Client: The target is a DUF2007 domain-containing protein from a Flavobacteriales bacterium: MGNWTLIFSAGSPHEAEMVRGRLEEHGINAVVMDQGSRLYPPLADVGVYVEPDHAVRAMHILRNSSEA

The starting nanobody, numbered sequentially like the target, is: QVQLVESGGGVVQTGDSLMLSCTVSGHTVSRLSAGWFRQTPRKQREFVAAISALDDSTIYGNSVKGRFTVSRDNAKNMVYLRMNSLKPEDTAVYFCAVTNLVYVTDEDESYFSYWGQGTQVTVSS

Predicted starting complex, target first:
Amino acid sequence: MGNWTLIFSAGSPHEAEMVRGRLEEHGINAVVMDQGSRLYPPLADVGVYVEPDHAVRAMHILRNSSEA
Amino acid sequence: QVQLVESGGGVVQTGDSLMLSCTVSGHTVSRLSAGWFRQTPRKQREFVAAISALDDSTIYGNSVKGRFTVSRDNAKNMVYLRMNSLKPEDTAVYFCAVTNLVYVTDEDESYFSYWGQGTQVTVSS
């Protein structure tokens, strides 16, 4: 419900919860939702959603850290 | 898990066209954003193009805008780079890359988590 938008397609529920935790550490509320169908054995497809006005900042936070 | 294999590189002449392919395994490409980068021996890796999973929006590096097109085929789980009007300056190793982020808004390579090994493109004058 609502206008939340998908920003990250996780390979496991554990990965999705780690992503949600990282976003919430930066003050961005996130919701984890199972995107998969049970019709086939699950390709892990767990979505992380945020409110649209946080999407750009959320994706910036989630980029890989790399040393200069 | 996620693996990328580029193909389609080779030696071509100035003005030619070439299409690079990237085969993605271990995840469905429809849920990944994809990008292309290129590397010459003495320069930093340069952003070429990217396509977002969410809405298929694309962004291009300034040096290739208008000449290159990034696309994908979700049924084949593949990403493509069509390169038209090739110039000697386009000579590089081209890398395919993907990210679990469904949207790519700028050229920063740090958004991309999985990378291929690269394919060489050489453009003769």

Consultant: Every structure and effect we discuss is computed, not measured.

Client: What does S to R at position 110, in CDR3, do?

Consultant: It is predicted to strengthen binding, giving us the current lead. Arginine keeps serine's backbone hydrogen bond to target N64, adds another, and lies against target R63. These gains apparently outweigh bringing two positive charges together.

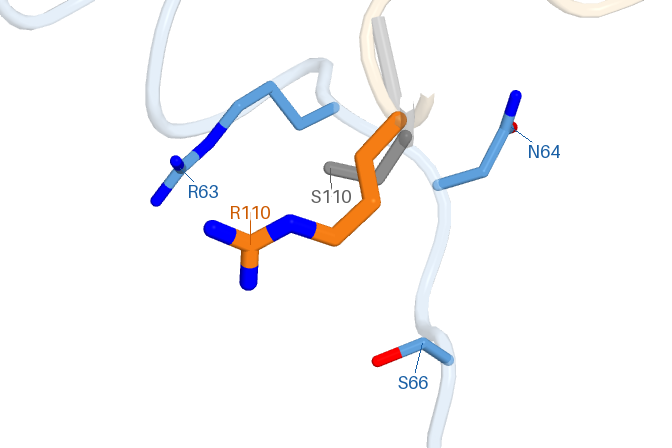
S to R at position 110 near target R63, N64 and S66, with the old side chain gray, the new orange and the target blue. In every panel, a dashed line is a polar contact in that particular model; the text follows the consensus of the predictions, so the two can differ.

Client: Next come H to S at position 27, L to F at 54 and Y to N at 103.

Consultant: Predicted binding is essentially unchanged, so the lead stays. In CDR2, F54 settles against target L6 and L43, where leucine only grazed L6. S27 loses histidine's faint contacts in CDR1, and N103, like tyrosine, merely brushes target M59.

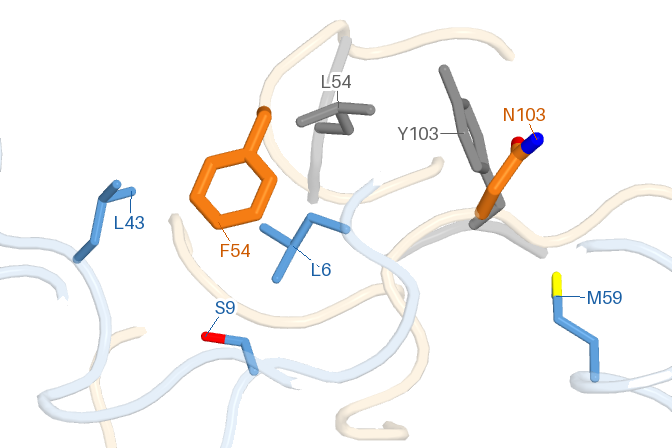
The mutations at 54 and 103, with target L6, S9, L43 and M59.

Client: And L to M at position 101, in CDR3?

Consultant: That is predicted to weaken binding greatly and is dropped. Methionine keeps leucine's hydrophobic contacts with target M59 and L62 and also reaches F8. Binder R110 trades a backbone bond to target N64 for a salt bridge with E67. The contacts don't readily explain so large a loss.

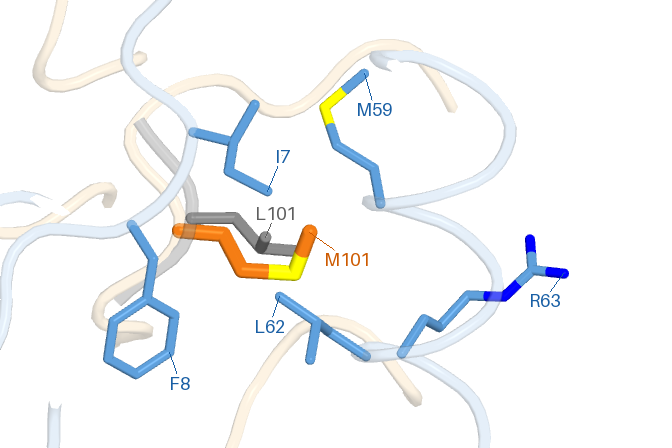
L to M at position 101, with target F8, M59 and L62.

Client: What about R to Y at position 31, Y to S at 111 and Y to L at 114?

Consultant: We discard them: binding is predicted to weaken sharply, though the complex cannot be modelled reliably. In the lead, CDR1's R31 forms a salt bridge with target D45, while Y111 rests on target M59 and R63 and hydrogen-bonds to H60. Losing either could matter; Y114 only skims target E15.

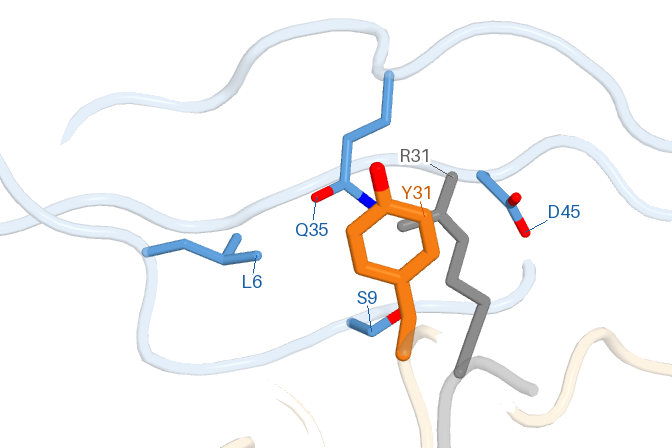
R to Y at position 31, with target S9, Q35 and D45.

Client: Suppose we make R to T at position 31, L to I at 54 and N to Q at 100.

Consultant: Together they are predicted to weaken binding, so none is kept. Q100, in CDR3, preserves asparagine's bonds to target S9 and adds one to E15, while I54 makes only glancing contact. T31 hydrogen-bonds to target S9 and D45 but cannot form the salt bridge, a possible cause of the loss.

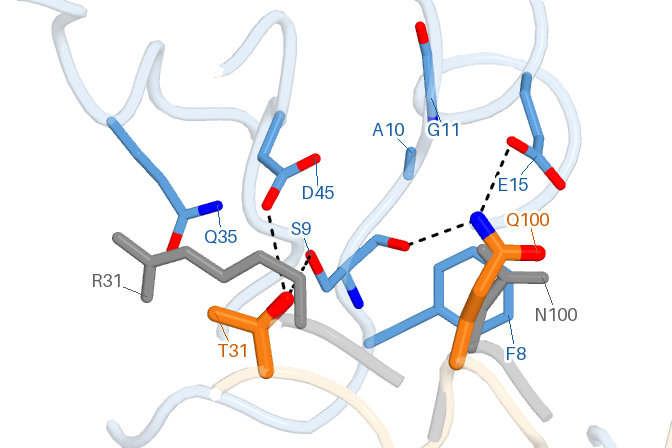
The mutations at 31 and 100, with target S9, E15 and D45.

Client: How does N to S at position 100 fare alone?

Consultant: Weaker binding is predicted, and the lead stands. Serine touches target F8 and bonds to the S9 backbone just as asparagine does, so the contacts leave this unexplained.

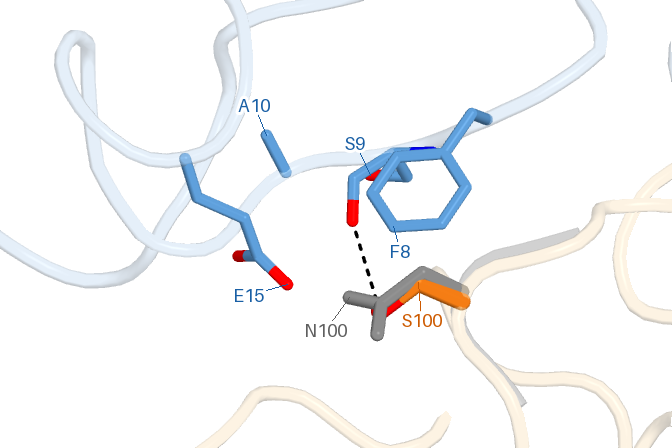
N to S at position 100, with target F8 and S9.

Client: Now T to S at position 28, N to Q at 100 and Y to R at 103?

Consultant: This combination is predicted to strengthen binding and becomes the current lead. The longer Q100 again reaches target E15. R103 replaces a marginal contact with hydrogen bonds to target T5 and the L6 backbone, while S28 gives up threonine's contact with L43. The new polar bonds may help, but no single mutation can be credited.

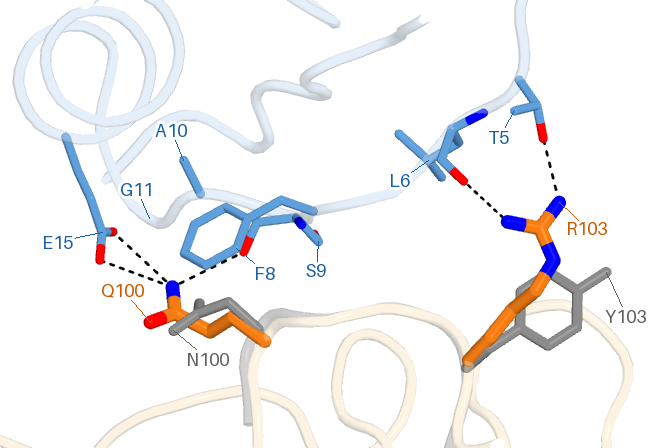
The mutations at 100 and 103, with target T5, L6 and E15.

Client: What follows from L to M at position 101, R to L at 110 and Y to G at 111?

Consultant: They are predicted to weaken binding severely, with no dependable model of the complex, and are rejected. Methionine at 101 already fared poorly alone, and glycine removes the ring that covered target M59 and R63. The effect of replacing R110, also beside R63, cannot be separated out.

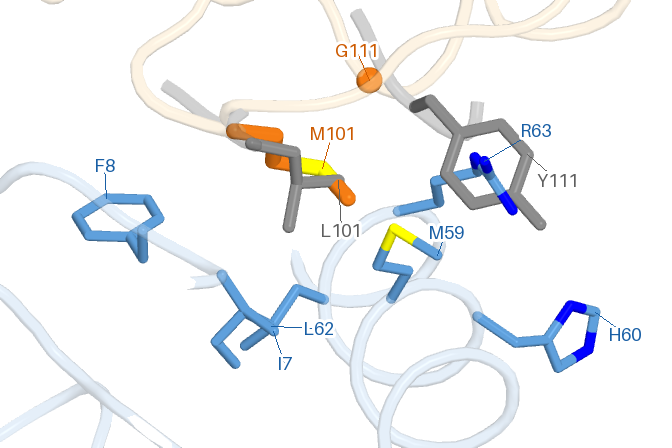
The mutations at 101 and 111, with target F8, M59, L62 and R63.

Client: Take L to Y at position 54, Q to L at 100 and D to N at 108.

Consultant: Much weaker binding is predicted, though the placement is uncertain, so we keep the lead. L54 had no stable contact to lose. However, leucine cannot make Q100's side-chain bond to target E15, and neutral asparagine cannot make D108's salt bridge with target R63.

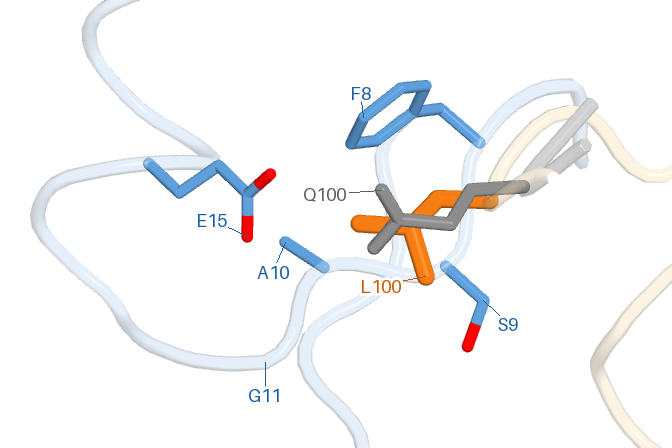
Q to L at position 100, with target F8, S9 and E15.

Client: And S to W at position 113, in CDR3?

Consultant: It is predicted to weaken binding and is set aside. Serine only grazed target N64, whereas tryptophan presses against F8 and S66. Despite gains elsewhere, binder R103 loses both its hydrogen bonds and R31 its packing against target D45. The bulky ring may shift the whole fit.

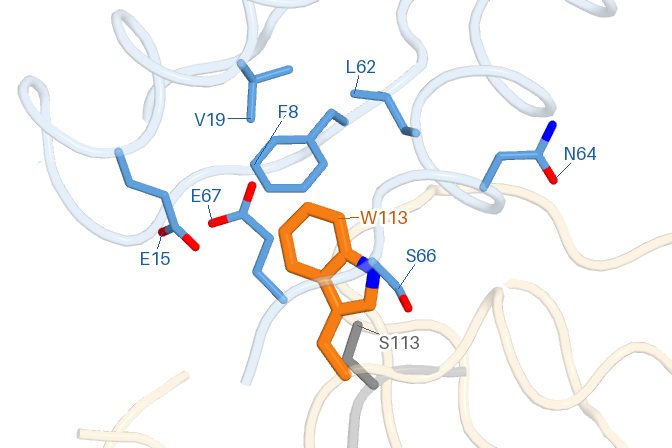
S to W at position 113, with target F8, N64 and S66.

Client: How about L to T at position 101, T to S at 105 and S to T at 113?

Consultant: The prediction is for far weaker binding, without a trustworthy arrangement, so these go too. T105 and S113 contacted the target only lightly. Smaller, more polar threonine may cover target F8, M59 and L62 poorly in place of L101, though this round doesn't isolate it.

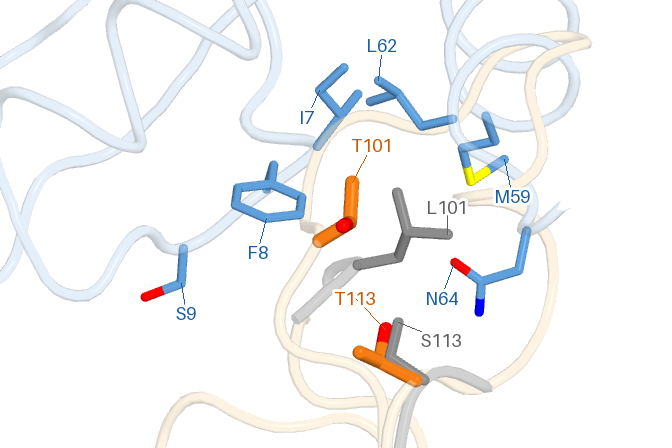
The mutations at 101 and 113 laid onto the earlier design's pose, with target F8, M59, L62 and N64.

Client: What does D to G at position 56, in CDR2, do?

Consultant: It leaves predicted binding about level and isn't adopted. Neither residue contacts the target consistently. Binder R103's bond to the target L6 backbone disappears, suggesting that bond is dispensable.

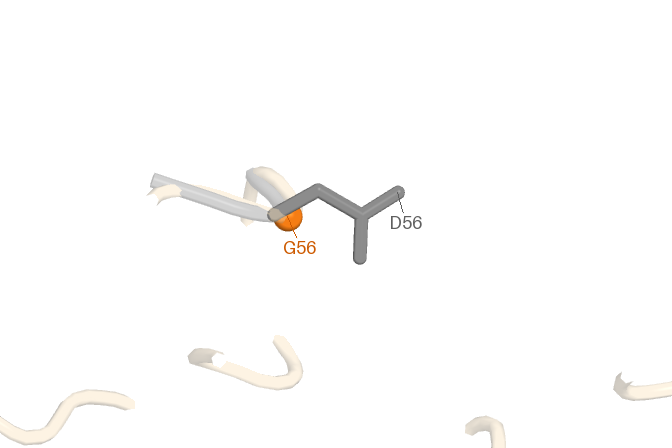
D to G at position 56, with no target residue close enough to draw.

Client: And T to P at position 105, in CDR3?

Consultant: Proline is predicted to strengthen binding and joins the current lead. Threonine only brushed target M59, whereas the nonpolar ring sits against it and may also stiffen the loop. Binder R103's bond to target L6 is lost here too.

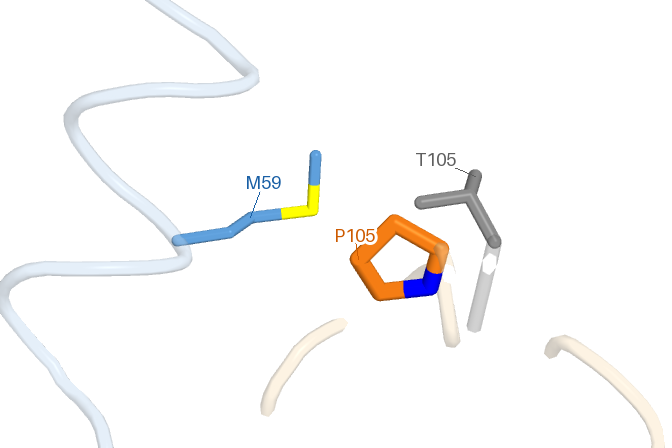
T to P at position 105, with target M59.

Client: What of S to A at position 113?

Consultant: That is predicted to weaken binding substantially, so serine stays. In the current lead, S113 hydrogen-bonds to target N64. Alanine lacks the hydroxyl and makes no lasting contact, and binder V102 also slips off target F8. A small polar side chain seems to suit this spot.

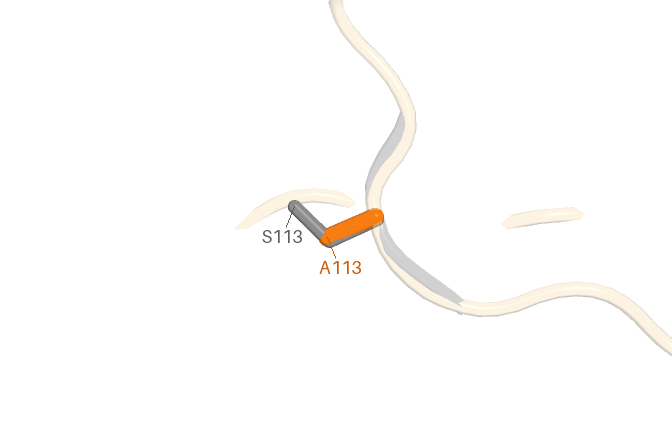
S to A at position 113, with the old binder laid onto the new pose and no target residue close enough to draw.

Client: Consider R to K at position 31, D to E at 106 and R to K at 110.

Consultant: Binding is predicted to weaken greatly, and we drop them. Every charge is preserved, and the contacts at 106 and 110 are unchanged. K31 keeps the salt bridge with target D45 but loses arginine's hydrogen bond and packing with Q35. Binder S113 also loses its bond to target N64.

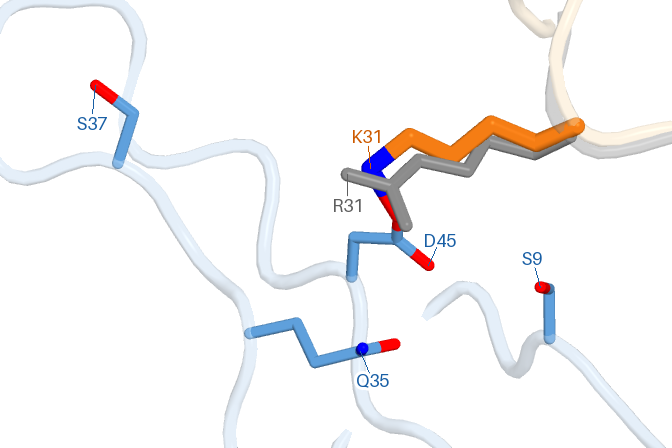
R to K at position 31, with target Q35 and D45.

Client: And R to K at position 31 by itself?

Consultant: This too is predicted to weaken binding greatly, so arginine remains. Here lysine only skims target S9, Q35 and S37, without the D45 salt bridge. Both lysine variants lose the Q35 bond, suggesting that arginine's broad guanidinium group offers more than charge.

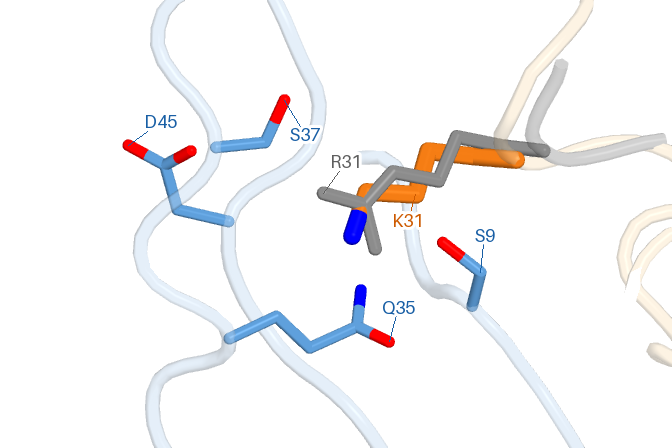
R to K at position 31, with target S9, Q35, S37 and D45.

Client: What about Q to T at position 100, P to W at 105 and R to Q at 110?

Consultant: They are predicted to weaken binding steeply, with the structure left in doubt, and aren't kept. Threonine is probably too short to reach target E15, tryptophan may crowd M59, and glutamine replaces the arginine lying along R63. Any could contribute.

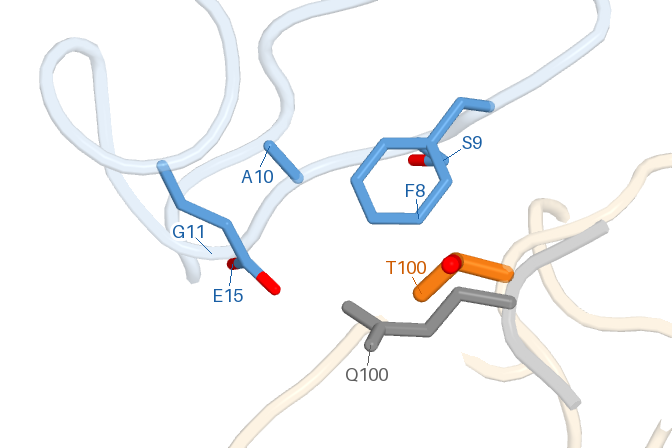
Q to T at position 100, with target F8, S9 and E15.

Client: And Q to S at position 100, L to I at 101 and D to V at 108?

Consultant: Again, far weaker binding is predicted, with no reliable placement, and the lead holds. Serine shortens the side chain that reached target E15, isoleucine reshapes the one facing F8, M59 and L62, and valine removes the charge paired with R63.

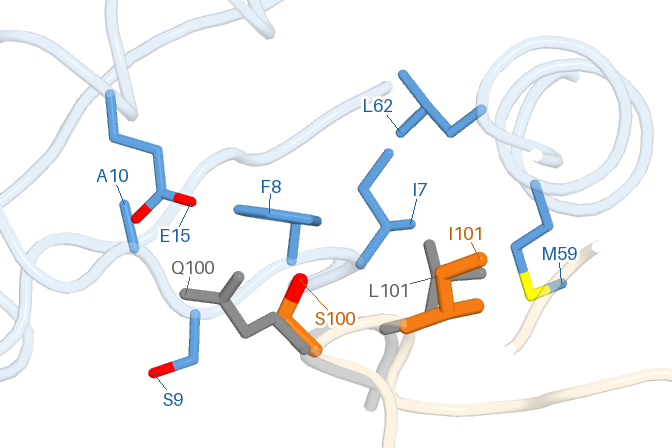
The mutations at 100 and 101 laid onto the earlier design's pose, with target F8, E15, M59 and L62.

Client: Which design comes out best overall?

Consultant: The one carrying S28, Q100, R103, P105 and R110. It is predicted to bind far more strongly than the start, with a confidently modelled interface: QVQLVESGGGVVQTGDSLMLSCTVSGHSVSRLSAGWFRQTPRKQREFVAAISALDDSTIYGNSVKGRFTVSRDNAKNMVYLRMNSLKPEDTAVYFCAVTQLVRVPDEDERYFSYWGQGTQVTVSS

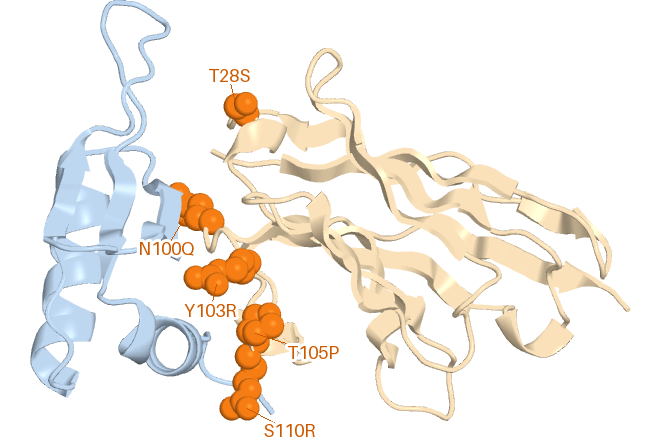
The final complex, with the target pale blue, the binder pale orange and the changed side chains as orange spheres.

Client: So what does this target want from a binder?

Consultant: The predictions favor a CDR3 that pairs its backbone with the target's strand, Q100 with S9 and V102 with I7, while leucine at 101 covers target F8, M59 and L62. Proline at 105 suits target M59, which binder R103 and Y111 also contact.

Around that core, they favor arginine at 31 for target Q35 and D45, arginine at 110 along R63 and N64, and serine at 113 for N64. Glutamine at 100 reaching target E15, aspartate at 108 pairing with R63 and tyrosine at 111 bonding to H60 also look useful, though none is tested alone.

They argue against methionine at 101, lysine at 31, serine at 100, and alanine or tryptophan at 113. Even similar side chains can be costly here, and extra contacts don't guarantee stronger predicted binding.